Antibody Fv substitutions against a bacterial DUF5659 domain-containing protein

The site on this bacterial DUF5659 domain-containing protein posed a problem of mixed chemistry. Glutamates, arginines and a histidine lay along its strands and loops, beside a methionine and the leucines of neighbouring helices, so a binder had to cover nonpolar surface without leaving charges or backbone groups short of partners. All structures and effects described here came from computational prediction, and real binding may differ.

Target: MKTKDFGISCLLASHRCEMTGHELDQRGQVWIEFRDTDLTRKLEREFFSGTATVNLADYLSAYKNIKTLIFNLRRQAYGDQEYELHRRPANI

Starting Fv: VH: QVQLVQSGAEVKKPGSSVKVSCKASGGILINDTFIWVRQAPGQGLEWMGRIFPVFGWPNYAQKFQGRVTITADKSTTTAYMELSSLRSEDTAVYYCARDRGSTLSRAMRDWGQGTLVTVSS VL: DIQMTQSPSTLSASVGDRVTITCRASQSDKSRGAWYQQKPGKAPKLLIYKASNLASGVPSRFSGSGSGTEFTLTISSLQPDDFATYYCQQSGDGRYTFGQGTKLEIK

Co-folded model of the target and the binder:
């Protein structure tokens, strides 16, 4: 499962779903891939139905890690100056 | 300069454990992936597991689940692989490898020199 | 888990020959196939990633092609340095699977 949604990425990471890769597309969007399992599909359904739950500490840790990953992928692709010019269309 | 330098060869007895280190001389970036692969004498390559060091979350090949532990220490820029309950068929060269940047290709771009682990009585 | 079949297991060829090594997977790899070269006593070296992209410093006589379940490595004109063992790698399940290898020998 590949997603550009920050909330879904944090939810999956909070439940220790297996991250299998990431990429930055031509539009500056960061895609994170998680291994497709019954758990990842269940959590995606719960996210959209508004019934997903998470441990707060696990979510805050995932939030920090995913935000840092997105920042570094953009910084490496665009350099410091060019990243600042494009950061406003970021997923968050 | 990107180099992966592994710990030296080891001789182990059956039933023991081995921990192989892999030092990344260029440091560990947030978007690095470290991969462990082994090769028995005269045999092919076999994936053991992977870690994303920023998360500290390893994933293991089914064959090694329960016997392998993969960790990373960002402060020492070192990745580790520990294999327990060693048997003679675990005699192999153990490699660390790295992918960096966009990892959806899942390619092993950099390789350590390998560590021979010999398991004998 | 992906099952991988690499062929041939051994290939005898002469300098200047064109050779092709094939890898078939039980599942589609979404264009993520990779190829590695390994010489005796050395670590593997990445040749091809994303099915067809040359890794940095790899000579242009190496090429990769294919998608889905079948991938090929081609060497257009063998050089003495190319006699080695070659491995394909697939990751369509989000993990890593190697082919069993092809030993390329001097004829």
């Amino acid at each position: 499962m590949k997603t550009k949604d920050f909330g879904i990425s944090c939810l999956l990471a909070s439940h220790r779903c297996e991250m299998t890769g990431h990429e930055l597309d031509q539009r500056g969007q960061v895609w994170i891939e998680f291994r497709d399992t019954d758990l990842t599909r269940k959590l995606e359904r719960e996210f959209f139905s508004g019934t997903a739950t998470v441990n707060l500490a696990d979510y805050l840790s995932a939030y920090k890690n995913i935000k840092t990953l997105i920042f570094n992928l953009r910084r490496q692709a665009y350099g410091d100056q060019e990243y600042e010019l494009h950061r406003r269309p970021a997923n968050i | 300069q990107v180099q992966l330098v592994q710990s030296g060869a080891e001789v182990k007895k059956p039933g023991s454990s081995v921990k192989v280190s892999c030092k990344a001389s260029g440091g560990i970036l947030i978007n690095d992936t470290f991969i462990w692969v082994r090769q028995a004498p005269g045999q092919g390559l076999e994936w053991m597991g992977r870690i994303f060091p920023v998360f500290g979350w390893p994933n293991y090949a089914q064959k090694f689940q329960g016997r392998v532990t993969i960790t990373a220490d960002k402060s020492t820029t070192t990745a580790y692989m520990e294999l327990s309950s060693l048997r003679s068929e675990d005699t192999a060269v153990y490699y660390c490898a790295r992918d960096r940047g966009s990892t959806l290709s899942r390619a092993m771009r950099d390789w350590g020199q390998g560590t021979l682990v010999t398991v004998s009585s | 888990d992906i099952q991988m079949t690499q062929s041939p297991s051994t290939l005898s060829a002469s300098v200047g020959d064109r050779v092709t090594i094939t890898c078939r997977a039980s599942q589609s790899d979404k264009s993520r196939g990779a190829w590695y070269q390994q010489k005796p006593g050395k670590a593997p070296k990445l040749l091809i990633y994303k099915a067809s992209n040359l890794a940095s410093g790899v000579p242009s006589r190496f090429s990769g092609s294919g998608s889905g379940t079948e991938f090929t490595l081609t060497i257009s004109s063998l050089q003495p340095d190319d006699f080695a063992t070659y491995y394909c790698q697939q990751s369509g399940d989000g993990r890593y699977t190697f082919g069993q290898g092809t030993k390329l020998e001097i004829k």

Binder residues are marked HC (heavy chain) or LC (light chain), and unmarked residues belong to the target. Numbering runs sequentially along each chain and follows no antibody scheme. Each design was made from, and compared with, the working design, meaning the best one up to that point.

1. The first design combined HC V54I in CDR-H2 with HC L104M in CDR-H3. The valine had only grazed N65, while the leucine lay against G21, H22, E23 and E33. Predicted affinity increased, and this became the working design. HC I54 rested on the helix at N65, T68 and L69, and HC M104 added K2, W31 and I32 to the leucine's contacts. Longer reach probably improved the fit, though neither substitution was tested alone.

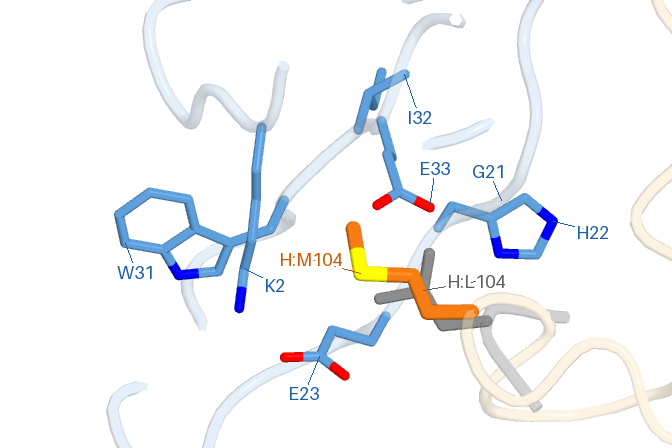
HC L104M with K2, G21 to E23 and W31 to E33, showing the old side chain in gray, the new one in orange and target residues in blue. Dashes in these pictures mark polar contacts in a single prediction; the text goes by what most predictions agree on, which may be fewer bonds.

2. HC I28H replaced a CDR-H1 residue that brushed R75 and Q76, and HC M104S shortened the methionine spread across the target's strands. The pair was predicted to be harmless but offered no gain and was not kept. HC H28 made no lasting contact, while HC S104 hydrogen-bonded to E23 and HC T103 to K2. New polar contacts may have offset the lost packing.

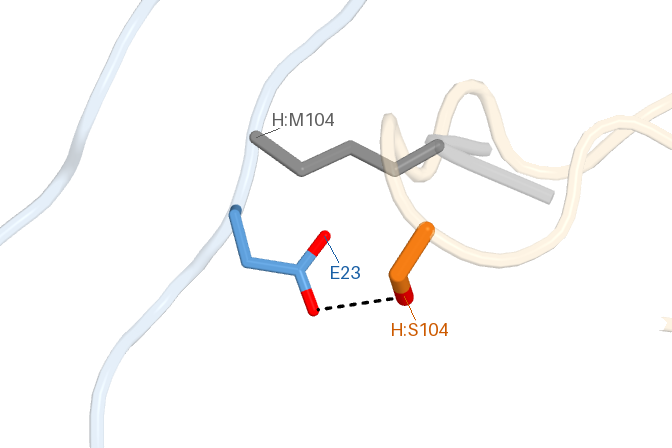
HC M104S beside E23, with the old binder overlaid on the new pose.

3. HC R106D reversed the charge of a CDR-H3 arginine that formed a salt bridge with E33 and a hydrogen bond to the T20 backbone. The design scored far below the working design. The aspartate had no stable partner, and the HC R50 salt bridge to E18 and hydrogen bonds from HC T103 to H22 also disappeared. A short acidic side chain could replace neither arginine interaction and was probably repelled by E33.

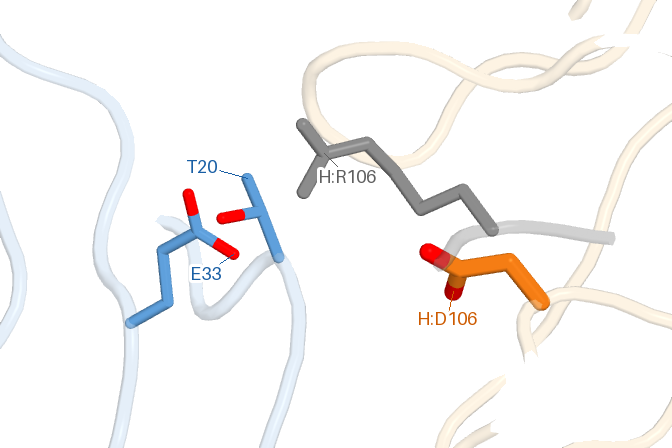
HC R106D with T20 and E33.

4. HC W57Y exchanged one aromatic residue for another where CDR-H2 leaned on R16. Predicted affinity was essentially unchanged, and the tryptophan stayed. Tyrosine met R16 as well, suggesting that either ring gave the arginine an adequate surface.

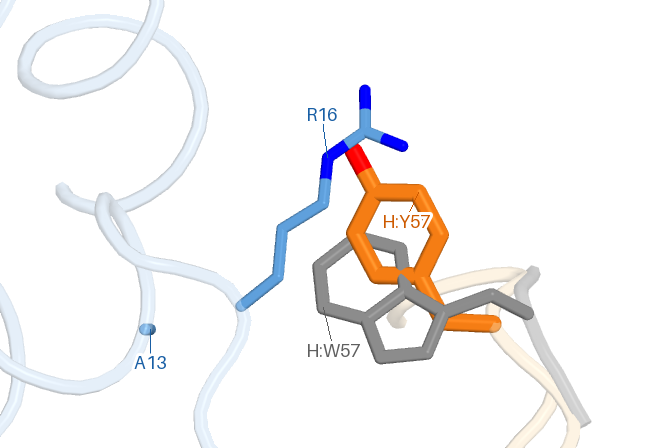
HC W57Y near A13 and R16.

5. HC I54L moved the branch point of the side chain lying against N65, T68 and L69. It scored about level with the working design, which kept its isoleucine. Leucine touched the same residues, so this helical patch appeared to accept either aliphatic shape.

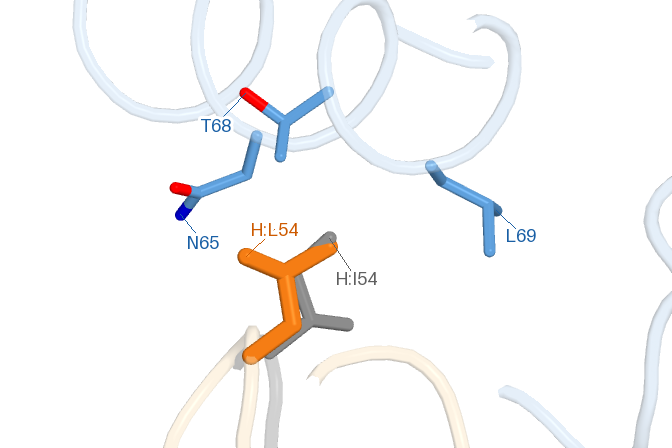
HC I54L against N65, T68 and L69.

6. HC G101Y and HC R106T were made together in CDR-H3. The glycine had lightly touched H22 and L73, and the arginine had held T20 and E33. The pair was predicted to diminish binding sharply. Neither new residue settled against the target, and HC R50 lost its salt bridge to E18. Removing the arginine was a plausible cause, as in design 3, but a bulky ring in place of glycine could also have disturbed the loop.

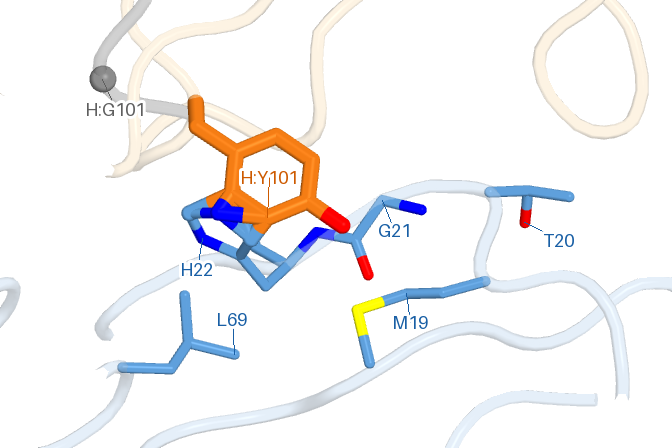
HC G101Y with M19 to H22 and L69.

7. HC I30L altered a CDR-H1 residue in marginal contact with T68 and N72, while HC M104I put a branched side chain where methionine reached K2, G21 to E23 and W31 to E33. The design performed about equally in silico and was set aside. HC L30 remained peripheral. HC I104 kept K2, E23 and E33 and formed a main-chain hydrogen bond with H22, again suggesting that this position could be satisfied in several ways.

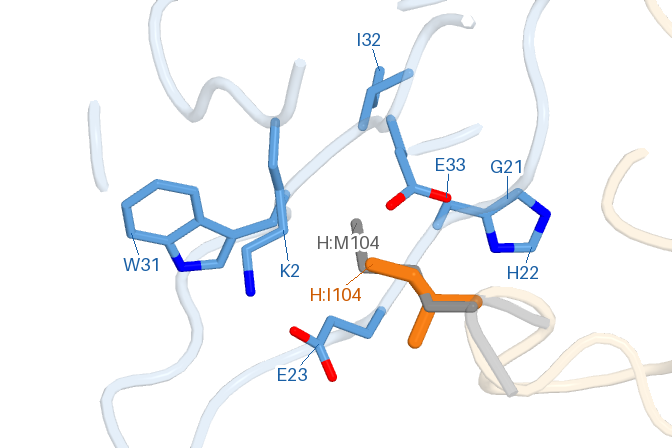
HC M104I among K2, G21 to E23 and W31 to E33.

8. HC N59H and HC T103H placed histidines in CDR-H2 and CDR-H3. The asparagine had sat against E18, and the threonine had hydrogen-bonded to H22 through both backbone and side chain. Predicted affinity decreased steeply. HC H59 still met E18, but HC H103 scarcely reached H22. The larger ring may have pushed the loop off the strand, although a cost from HC N59H could not be excluded.

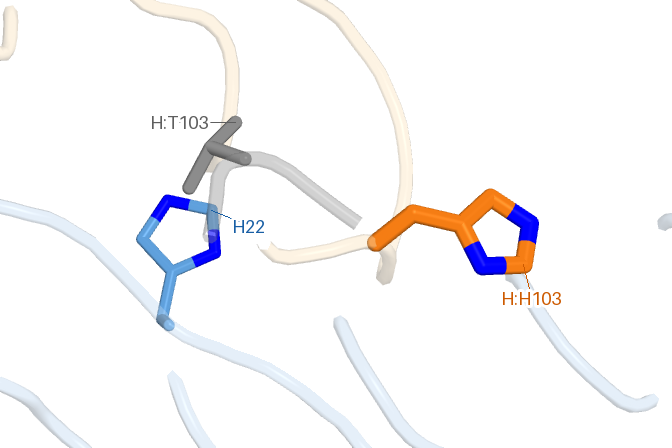
HC T103H beside H22, with the old binder superimposed on the new pose.

9. HC F55Y added a hydroxyl to a CDR-H2 ring that touched M19, N65 and I66, and HC S102G removed a CDR-H3 side chain hydrogen-bonded to E23. Together they were predicted to boost binding, and both were carried forward. HC Y55 lay against A13, M19 and F34 and hydrogen-bonded to the C17 backbone. The HC G102 backbone bonded to H22, while HC T103 gave up some of its own bonds there. The hydroxyl may have anchored the ring and glycine may have eased backbone pairing, but their shares were not separated.

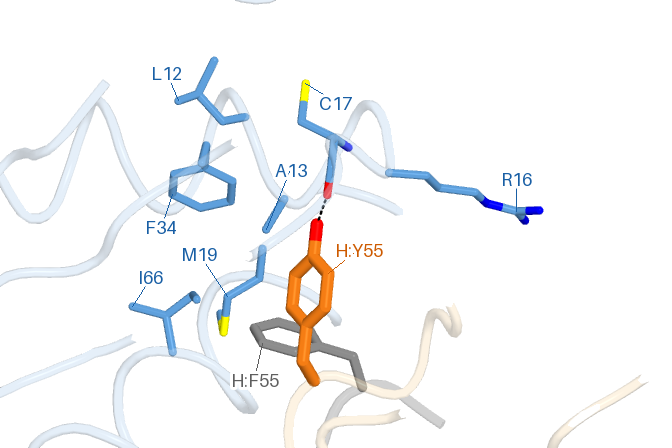
HC F55Y with L12, A13, R16, C17, M19, F34 and I66.

10. HC Y55T and HC G102I changed the same positions, replacing the ring bonded to C17 and the glycine paired with H22. Predicted affinity hardly moved, so the working design stood. HC T55 touched N65, while HC I102 paired with the L24 backbone and contacted L73. These new CDR-H3 contacts might have compensated for the missing ring.

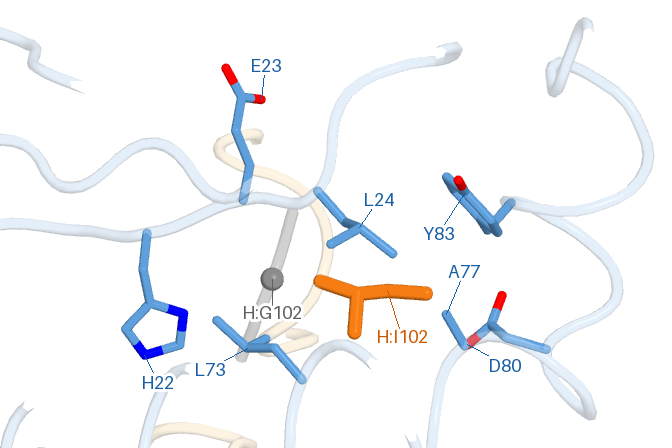
HC G102I with H22 to L24, L73, A77, D80 and Y83.

11. HC F52I replaced a CDR-H2 ring that stretched along M19, T20, G21 and H22. This design outperformed the working design in silico and took its place. Isoleucine retained only the M19 contact, so the contacts alone did not explain the gain. One possibility was that a smaller side chain fitted more comfortably beside the strand.

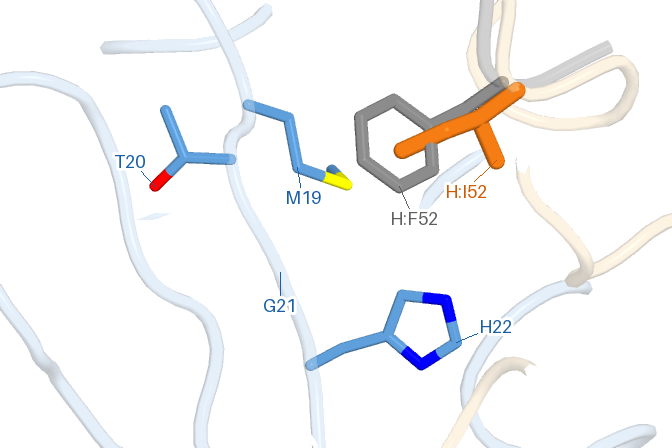
HC F52I alongside M19, T20, G21 and H22.

12. HC M104L restored the starting leucine, and LC G94W introduced a large ring into CDR-L3. The methionine had covered K2, G21 to E23 and E33, whereas the glycine only skimmed E18 and T20. The combination was predicted to be very harmful. The binder shifted, with LC W94 occupying M19 to H22, HC L104 left with a faint H22 contact and HC R50 losing its salt bridge to E18. Since leucine had fitted in the starting design, the tryptophan was the likelier source of the displacement.

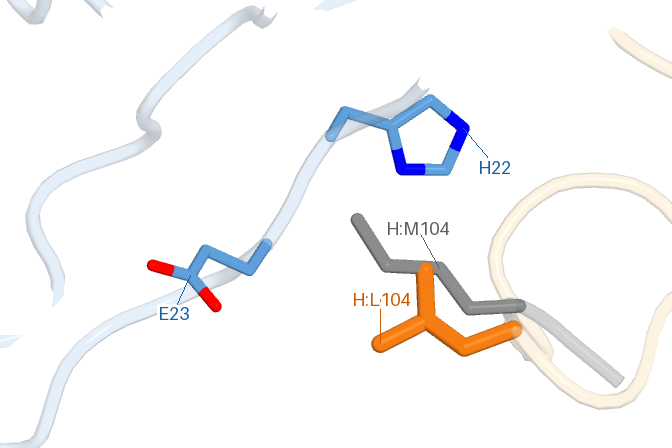
HC M104L near H22 and E23, with the old binder overlaid on the new pose.

13. HC N59R put a positive charge in place of the asparagine lying against E18. It underperformed badly in silico. The arginine did form a salt bridge with E18, but LC D93 lost its backbone hydrogen bond to R35 and HC M104 lost K2. With HC R50 and LC R95 already paired to E18, another arginine may have crowded the area with bulk and positive charge.

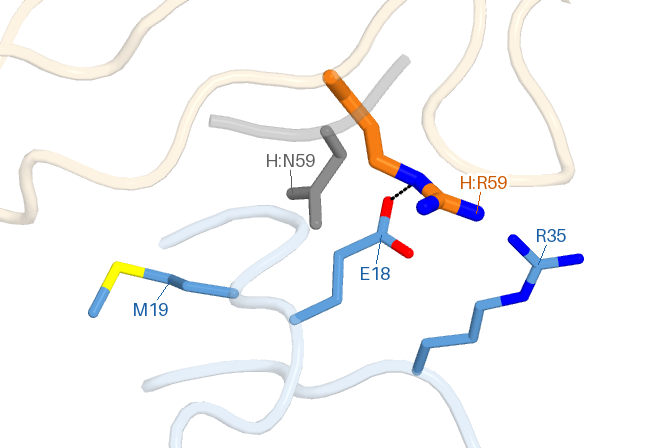
HC N59R with E18, M19 and R35.

14. HC R106N and LC R32M, the latter in CDR-L1, neutralised both arginines that paired with E33. HC R106 had also bonded to the T20 backbone. The design scored below the working design. HC N106 barely reached T20, LC M32 had no persistent contact, and the HC R50 bridge to E18 was lost again. Leaving E33 without these partners was the likely cost, though the contacts did not show why it was milder than in designs 3 and 6.

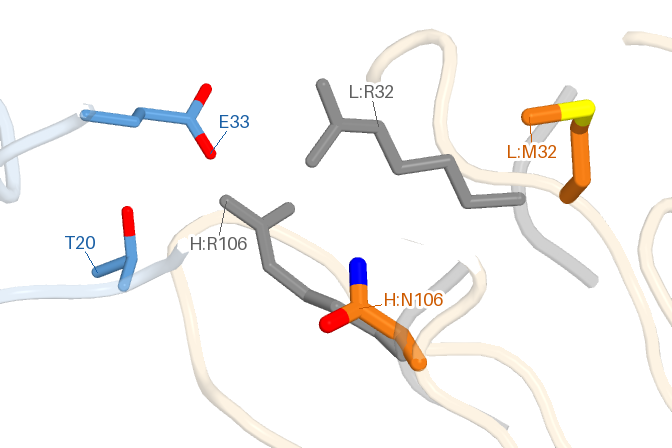
HC R106N and LC R32M with T20 and E33.

15. HC R50F and HC M104F introduced phenylalanines in place of the CDR-H2 arginine paired with E18 and the methionine covering K2, G21 to E23 and E33. A large decrease in predicted affinity followed. HC F50 merely brushed M19 and T20. HC F104 kept the methionine's contacts and added W31, but LC R32 lost its bridge to E33. Losing a salt bridge at each glutamate probably outweighed any packing gain, and either substitution could have contributed.

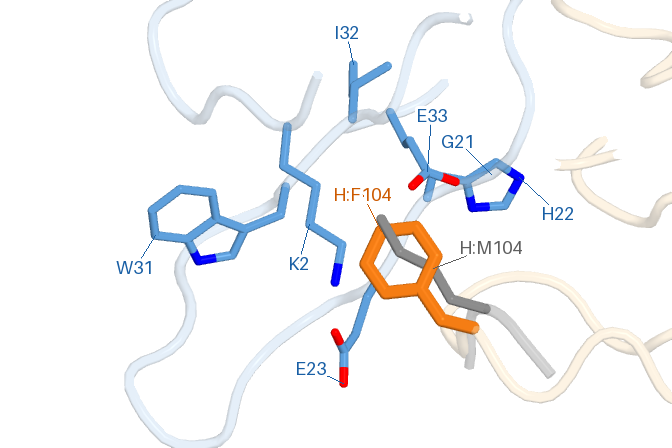
HC M104F with K2, G21 to E23 and W31 to E33.

16. HC Y55R placed a charged side chain where tyrosine touched A13 and M19 and bonded to the C17 backbone. It was predicted to diminish binding severely. No reliable arrangement of the complex emerged, so new contacts could not be assigned. This largely nonpolar spot had accommodated phenylalanine, tyrosine and threonine, and burying a charge there was probably costly.

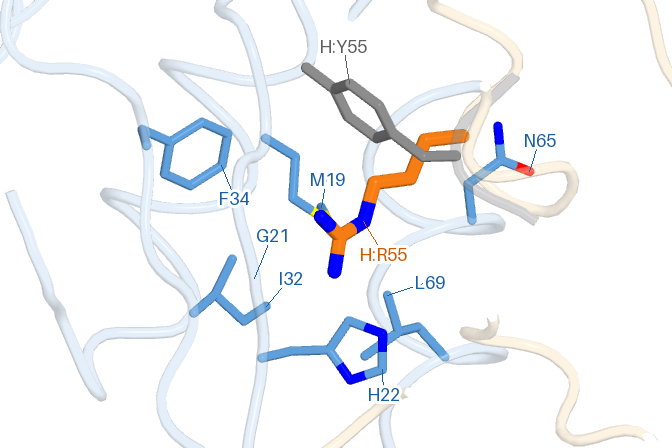
HC Y55R near M19, G21, H22, I32, F34, N65 and L69, with the variant placed on the earlier design's pose.

17. HC R100M changed a CDR-H3 residue with no consistent target contact, and LC D93L changed a CDR-L3 residue whose backbone hydrogen-bonded to R35. The design scored far below the working design. Its placement on the target was too uncertain to interpret. The aspartate's charge may have suited R35, or the arginine may have supported the shape of its loop, but the cause remained unresolved.

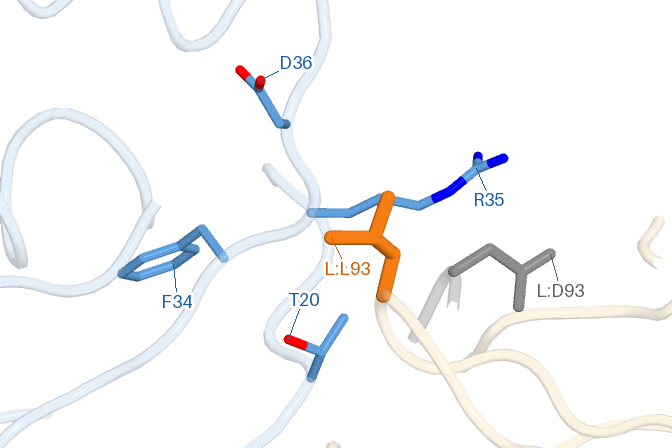
LC D93L near T20, F34, R35 and D36, with the variant placed on the earlier design's pose.

Design 11 was the best overall, carrying HC F52I, HC V54I, HC F55Y, HC S102G and HC L104M with an unchanged LC. It far outperformed the starting design in silico, and its interface was predicted with confidence.

Final Fv: VH: QVQLVQSGAEVKKPGSSVKVSCKASGGILINDTFIWVRQAPGQGLEWMGRIIPIYGWPNYAQKFQGRVTITADKSTTTAYMELSSLRSEDTAVYYCARDRGGTMSRAMRDWGQGTLVTVSS VL: DIQMTQSPSTLSASVGDRVTITCRASQSDKSRGAWYQQKPGKAPKLLIYKASNLASGVPSRFSGSGSGTEFTLTISSLQPDDFATYYCQQSGDGRYTFGQGTKLEIK

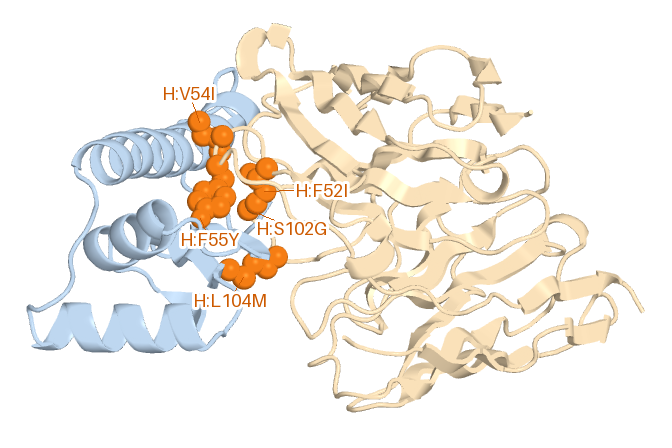
The whole final complex, with the target in pale blue, the binder in pale orange and side chains that differ from the start as orange spheres.

The predictions favored a binder that met both central glutamates with arginines: HC R50 and LC R95 at E18, and HC R106 and LC R32 at E33, with HC R106 also bonding to the T20 backbone. Beside these, they favored medium aliphatic side chains at HC 52 against M19 and HC 54 against T68 and L69, an aromatic ring at HC 57 against R16, and an uncharged residue at HC 55, where tyrosine could also bond to the C17 backbone. The best design held H22 through the backbones of HC N31 and HC G102. HC 104 was more permissive, with methionine covering the strands broadly and designs containing serine or isoleucine scoring similarly.

The predictions argued against replacing HC R106 and against adding arginine at HC 55 or HC 59, even where it made a new salt bridge. On the weaker evidence of paired substitutions, they also disfavored removing HC R50, replacing HC R100 and LC D93 together with nonpolar residues, and putting bulky rings at HC 101, HC 103 or LC 94, where small residues lay close to the target's strand.